Side-chain replacements in a nanobody against a bacterial Mth938-like protein

The site on this bacterial Mth938-like domain-containing protein posed a problem of mixed chemistry. Aliphatic and aromatic side chains lay close beside acidic and basic ones, so a binder had to cover nonpolar surface while leaving the neighbouring charges a partner or access to water. All structures and outcomes described here were computed, and none was tested experimentally.

Target sequence: MRPGPETGPAACYGGLMHIDSYEFGHIVIDGKSYRQDLLIWPGRILSDWWRAEGHLLQIVDVYEALAANPQVLVVGMGQPGRMQVDPALAAHLKDQGVELIALPTREACQFINRLEGKRRLAAALHLTC

Starting nanobody, 113 residues: DVQLQASGGGSVQAGGSLRLSCVASQNVSSFGTIGWYRQVPGSQRERVALILFGTPYYAGSVEGRFTISRDNAKNSIYLQMNNLKPEDSAVYYCRAFRGDIYWGQGTQVTVSS

Numbering runs sequentially along each chain and follows no antibody scheme. In the starting model, the nanobody's CDR loops gathered around a target helix bearing Val60, Tyr63 and Glu64, with CDR3 also reaching the target's Arg44 and Leu46. Nanobody framework residues met the target's Trp50, Val60 and Asp61. Every replacement was made in the nanobody and compared with the baseline, meaning the best design up to that point.

1. Gly32Thr added a small polar side chain in CDR1, where the glycine had grazed the target's Tyr63. The replacement was predicted to be harmful and was dropped. No reliable binding arrangement emerged, so the cause was uncertain, though a hydroxyl may have been poorly accommodated beside the aromatic ring.

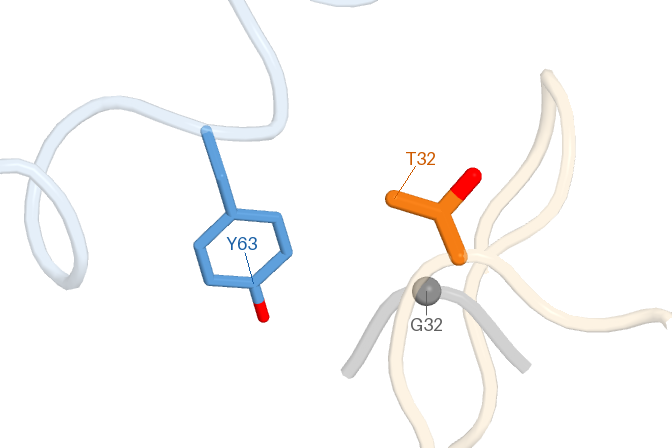
Gly32Thr near target Tyr63, with the old side chain gray, the new one orange and target residues blue. Here and below, any dashes link polar atoms that lie close in one sampled model; the discussion ignores those that don't recur across predictions.

2. Gly32Glu put a negative charge at the same point of light contact with the target's Tyr63. Predicted affinity was lower, and the starting design remained the baseline. The variant could not be placed with confidence. A carboxylate is costly to strip of water, and it may have found no compensating partner here.

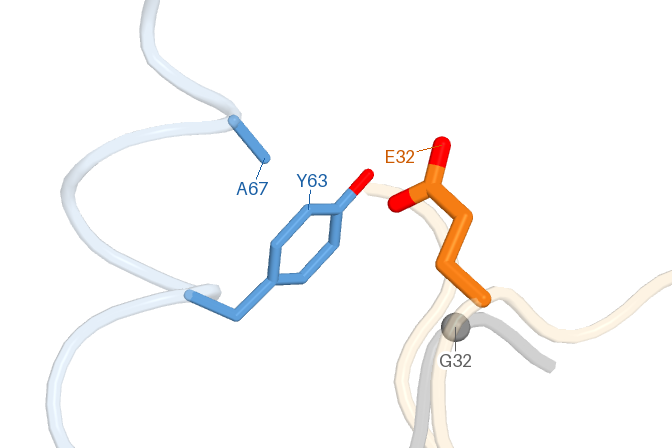
Gly32Glu with target Tyr63 and Ala67.

3. Ile101Gln replaced the CDR3 residue that rested against Leu46, on a target strand. The calculation strongly disfavored it, and it was discarded. Without a dependable model of the complex, the likeliest reading was that a polar amide substituted poorly for hydrocarbon next to a leucine.

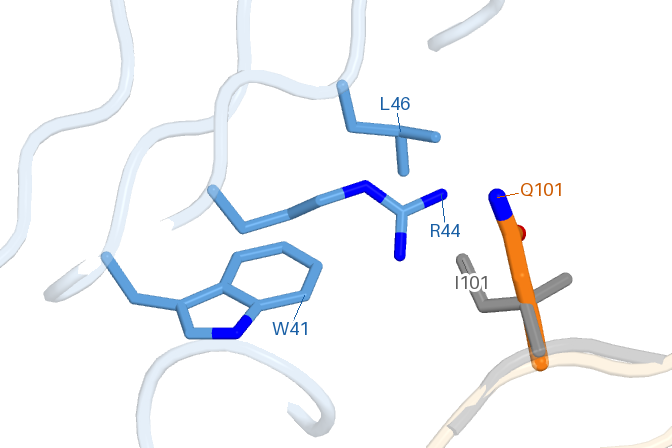
Ile101Gln overlaid on the earlier complex, with target Trp41, Arg44 and Leu46.

4. Leu52Val + Asp100Trp altered CDR2 and CDR3 together. Leu52 had touched the target's Ile59, Val60 and Tyr63, while Asp100 had formed a salt bridge with the target's Arg44. The pair was predicted to impair binding and was not kept. The docking was uncertain. Valine's shorter reach or tryptophan's bulk and lack of charge could have been responsible, but their effects were not separated.

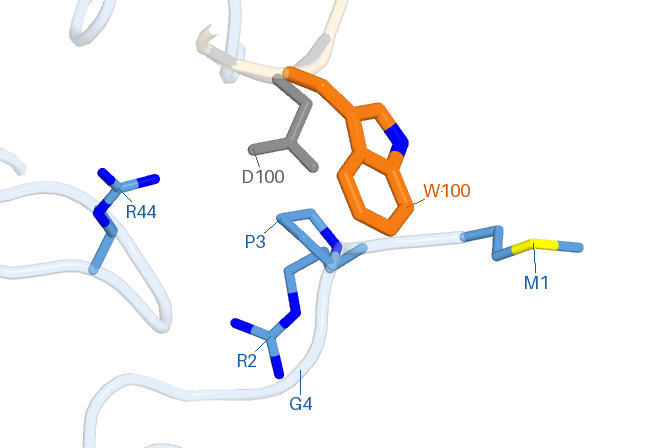
Asp100Trp overlaid on the earlier complex, with target Arg44 and the N-terminal stretch from Met1 to Gly4.

5. Phe31Leu + Phe53Trp changed a CDR1 residue with no consistent target contact and a CDR2 residue that lay against the target's Tyr63. This combination was expected to enhance affinity and became the baseline. Leu31 still had no steady partner, whereas Trp53 touched the target's Ile59 and His92 as well as Tyr63. Nanobody Gln44 also gained a hydrogen bond to the target's Gln36. The larger indole plausibly covered more surface, although neither replacement was tried alone.

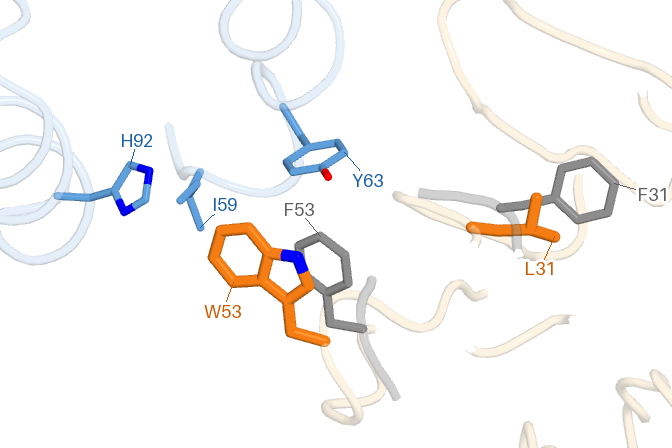
Phe31Leu + Phe53Trp with target Ile59, Tyr63 and His92.

6. Gly32Ile placed a branched hydrocarbon where the glycine skimmed the target's Tyr63. It was predicted to be harmless but offered no gain, so the glycine stayed. Ile32 only brushed the target's Tyr63 and Ala67. That tyrosine gained a hydrogen bond from nanobody Arg95 and lost its contact with nanobody Trp53. Tolerance of isoleucine suggested that polarity, more than size, had counted against threonine and glutamate, though those were tried on an earlier baseline.

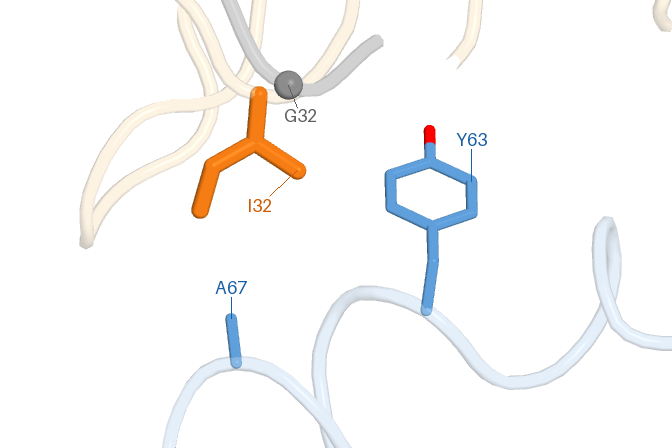
Gly32Ile with target Tyr63 and Ala67.

7. Thr33Asp + Leu52Tyr changed CDR1 and CDR2 residues that both contacted the target's Tyr63, with Leu52 also touching its Val60. Predicted affinity was much lower, and the pair was rejected. No trustworthy complex was obtained. Aspartate may have been repelled by the target's nearby Glu64, or tyrosine may have crowded the helix; either or both could have mattered.

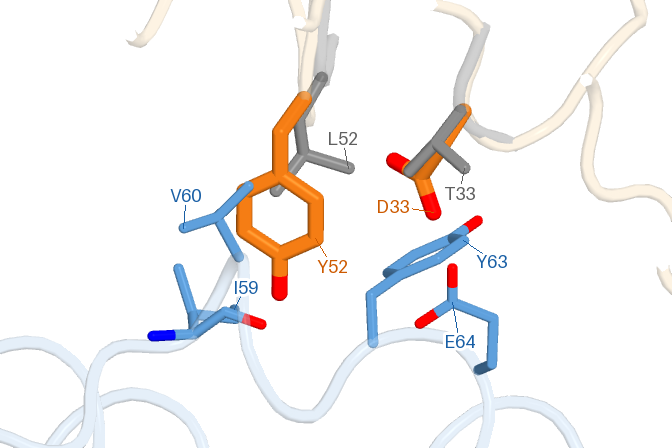
Thr33Asp + Leu52Tyr overlaid on the earlier complex, with target Ile59, Val60, Tyr63 and Glu64.

8. Phe97Ile removed a CDR3 ring that lay across the target's Tyr63, Glu64 and Ala67. It was predicted to be very harmful, and the baseline stood. The variant had no well-defined position on the target. Because isoleucine is also hydrophobic, the result suggested a need for the flat shape and reach of the ring.

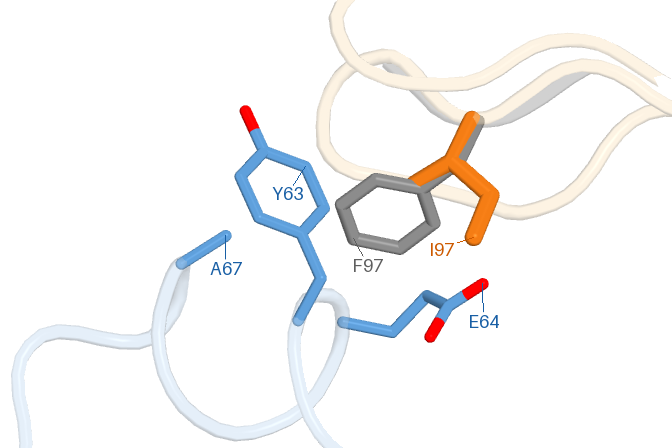
Phe97Ile overlaid on the earlier complex, with target Tyr63, Glu64 and Ala67.

9. Leu52Trp + Trp53Asn changed adjacent CDR2 residues. The leucine had contacted the target's Val60 and Tyr63, and the tryptophan its Ile59, Tyr63 and His92. The pair was expected to reduce affinity sharply and was set aside. The modelled arrangement was unreliable. Crowding at position 52 and loss of nonpolar coverage at position 53 were both plausible causes.

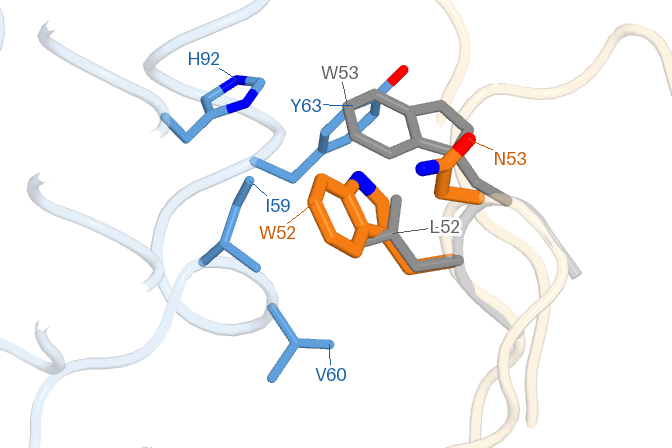
Leu52Trp + Trp53Asn overlaid on the earlier complex, with target Ile59, Val60, Tyr63 and His92.

10. Trp53Met + Arg95Ile removed the indole beside the target's Ile59, Tyr63 and His92, along with the CDR3 arginine that formed a salt bridge with the target's Glu64. The calculation heavily disfavored this variant, which was not retained. It yielded no convincing complex. Leaving the glutamate without its partner was a likely cost, but the slimmer methionine could also have contributed.

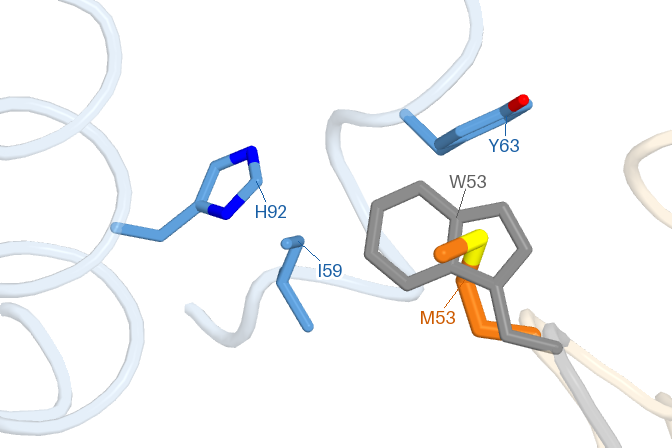
Trp53Met overlaid on the earlier complex, with target Ile59, Tyr63 and His92.

11. Thr33Ala trimmed a CDR1 side chain that touched the target's Tyr63 down to a methyl group. It was predicted to improve binding greatly and joined Leu31 and Trp53 in the baseline. Ala33 kept the contact, and the tyrosine gained both a contact with nanobody Leu50 and a hydrogen bond with nanobody Arg95. Nanobody Trp53 no longer touched it, and the hydrogen bond from nanobody Gln44 to target Gln36 disappeared. The smaller, nonpolar residue probably let the tyrosine settle more closely among its neighbours.

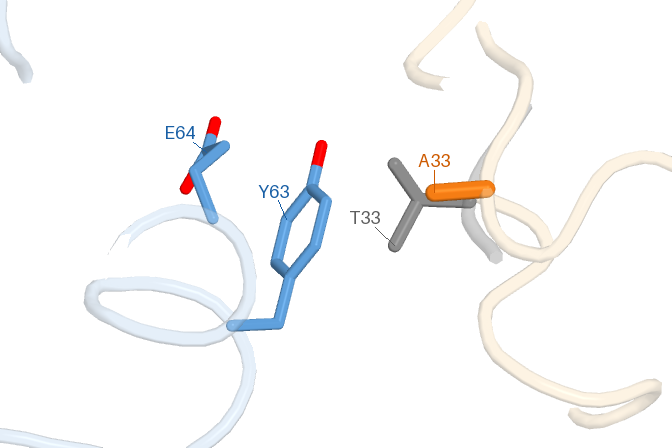
Thr33Ala with target Tyr63 and Glu64.

12. Leu52Asn exchanged the leucine lying against the target's Val60 and Tyr63 for a polar residue of similar size. Predicted affinity was far lower, so leucine was retained. The variant could not be docked reliably. An amide probably suited this nonpolar patch badly, and the earlier pairs containing valine, tyrosine or tryptophan here were consistent with a further requirement for leucine's shape.

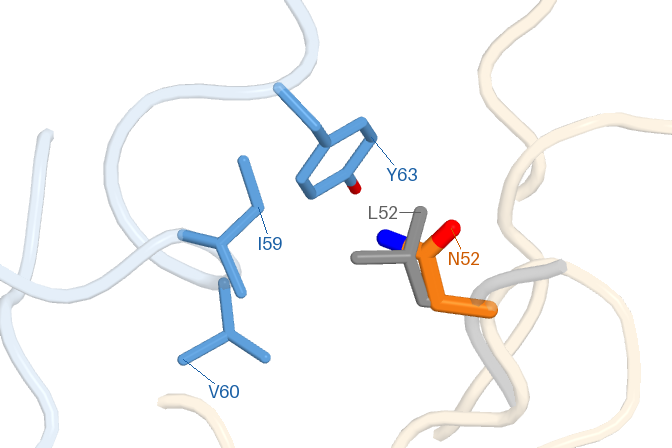
Leu52Asn overlaid on the earlier complex, with target Ile59, Val60 and Tyr63.

13. Phe97Ile was tried again, now on the baseline containing Ala33, where the ring still covered the target's Tyr63, Glu64 and Ala67. It was again predicted to impair binding severely and was dropped. The complex was once more poorly defined, suggesting that the adjustments around the tyrosine had not made the ring dispensable.

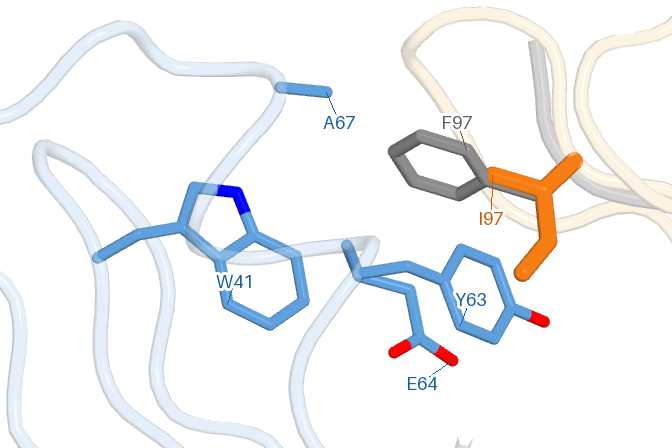
Phe97Ile overlaid on the earlier complex, with target Trp41, Tyr63, Glu64 and Ala67.

14. Tyr57His put a smaller ring at a CDR2 position touching the target's Val60. The replacement was predicted to be helpful and was carried into the baseline. His57 preserved that contact, while nanobody Arg45, in the framework, gained a salt bridge with the target's Asp48. A small adjustment of the whole nanobody might have linked these changes, but the local contacts did not explain the gain.

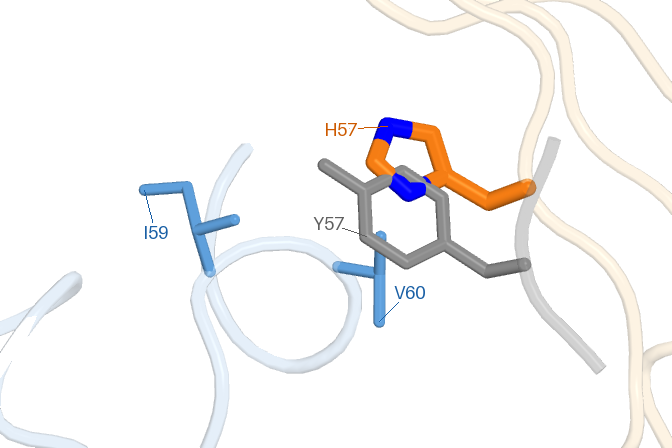
Tyr57His with target Ile59 and Val60.

15. Arg98Asn removed a positive charge from a CDR3 position with no persistent target contact. Predicted affinity was essentially unchanged, and the baseline was kept. Asn98 likewise found no steady partner. The salt bridge between nanobody Asp100 and target Arg44 was lost, which hinted that this pairing was not essential.

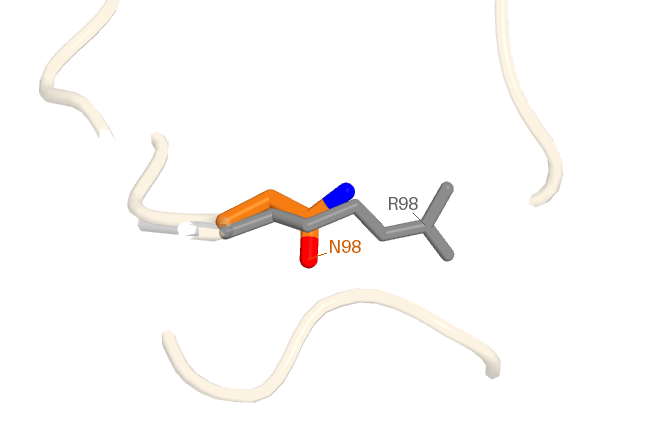
Arg98Asn, with no target residue close enough to be drawn.

16. Ile101Val shortened the CDR3 side chain resting on the target's Leu46. The calculation treated it as neutral, and it was not adopted. Val101 made only glancing contact with the target's Leu46 and Glu64, but nanobody Phe97 now reached target Trp41, and nanobody Asp100 nestled against target Arg44. These contacts may have offset the lost carbon. Set beside the glutamine result, this suggested that nonpolar character mattered more than exact size.

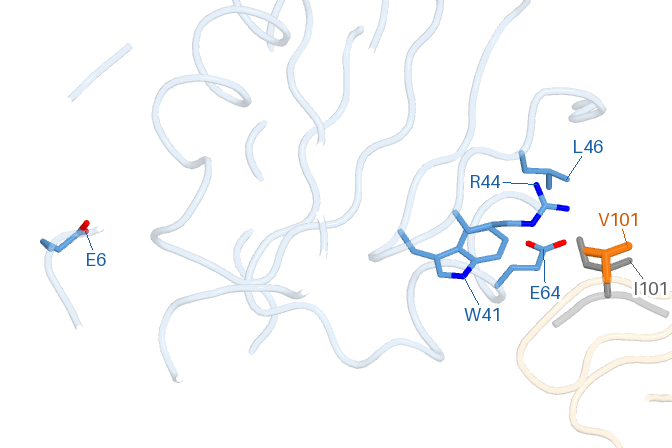
Ile101Val with target Glu6, Trp41, Arg44, Leu46 and Glu64.

17. Phe97Lys substituted a flexible, positively charged chain for the ring over the target's Tyr63, Glu64 and Ala67. It was expected to reduce affinity markedly and was rejected. No credible binding mode was found. Any attraction to the glutamate apparently could not replace the broad aromatic face, which isoleucine had also lacked.

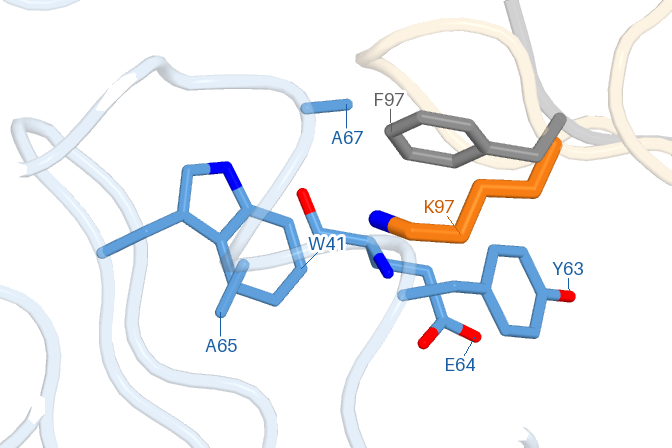
Phe97Lys overlaid on the earlier complex, with target Trp41, Tyr63, Glu64, Ala65 and Ala67.

18. Arg95Lys conserved the charge of a residue that formed a hydrogen bond with the target's Tyr63 and a salt bridge with its Glu64. The replacement was predicted to be very harmful, and arginine stayed. Lys95 paired with the target's Glu6 and Glu64 but lost the hydrogen bond, and the nanobody shifted. Its Arg47 now met target Tyr63, and its Leu52 reached target Leu66 and Ala67. Meanwhile, nanobody Ala33, Arg45 and Glu46 lost their respective contacts with target Tyr63, Asp48 and Trp50. Arginine's longer reach and planar guanidinium probably held a geometry that charge alone could not.

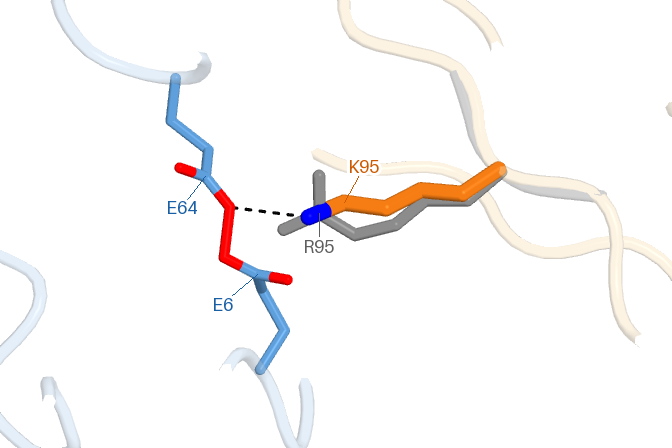
Arg95Lys with target Glu6 and Glu64, the earlier nanobody overlaid on the variant's pose.

The best design overall was the baseline from trial 14, carrying Phe31Leu + Thr33Ala + Phe53Trp + Tyr57His. Its interface was modelled with confidence, and its predicted affinity was much higher than that of the start.

Final sequence: DVQLQASGGGSVQAGGSLRLSCVASQNVSSLGAIGWYRQVPGSQRERVALILWGTPHYAGSVEGRFTISRDNAKNSIYLQMNNLKPEDSAVYYCRAFRGDIYWGQGTQVTVSS

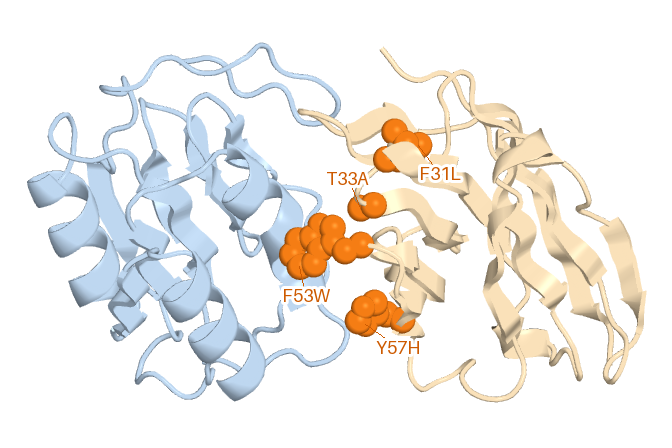
The final complex, with the target pale blue, the nanobody pale orange and side chains that differ from the start as orange spheres.

The predictions favored a close, mostly nonpolar fit around the target's Val60 and Tyr63. On the nanobody, this meant a small alanine at 33, leucine at 52 alongside Leu50, and an aromatic phenylalanine at 97 spanning target Tyr63, Glu64 and Ala67. Arginine at 95 was preferred for engaging both the tyrosine and the glutamate. At the edges, the calculation favored histidine at 57 against target Val60, and isoleucine or valine at 101 against target Leu46. Tryptophan at 53, beside target Ile59 and His92, was favored only as tested together with Leu31. The nanobody's framework residues Arg45, Glu46 and Arg47 completed the interface at target Asp48, Trp50, Val60 and Asp61, but were never varied.

The predictions argued against polar side chains at nanobody positions 32, 52 and 101, and against losing the ring at 97. They also disfavored lysine at 95, even though it preserved both the charge and the salt bridge to the target's Glu64.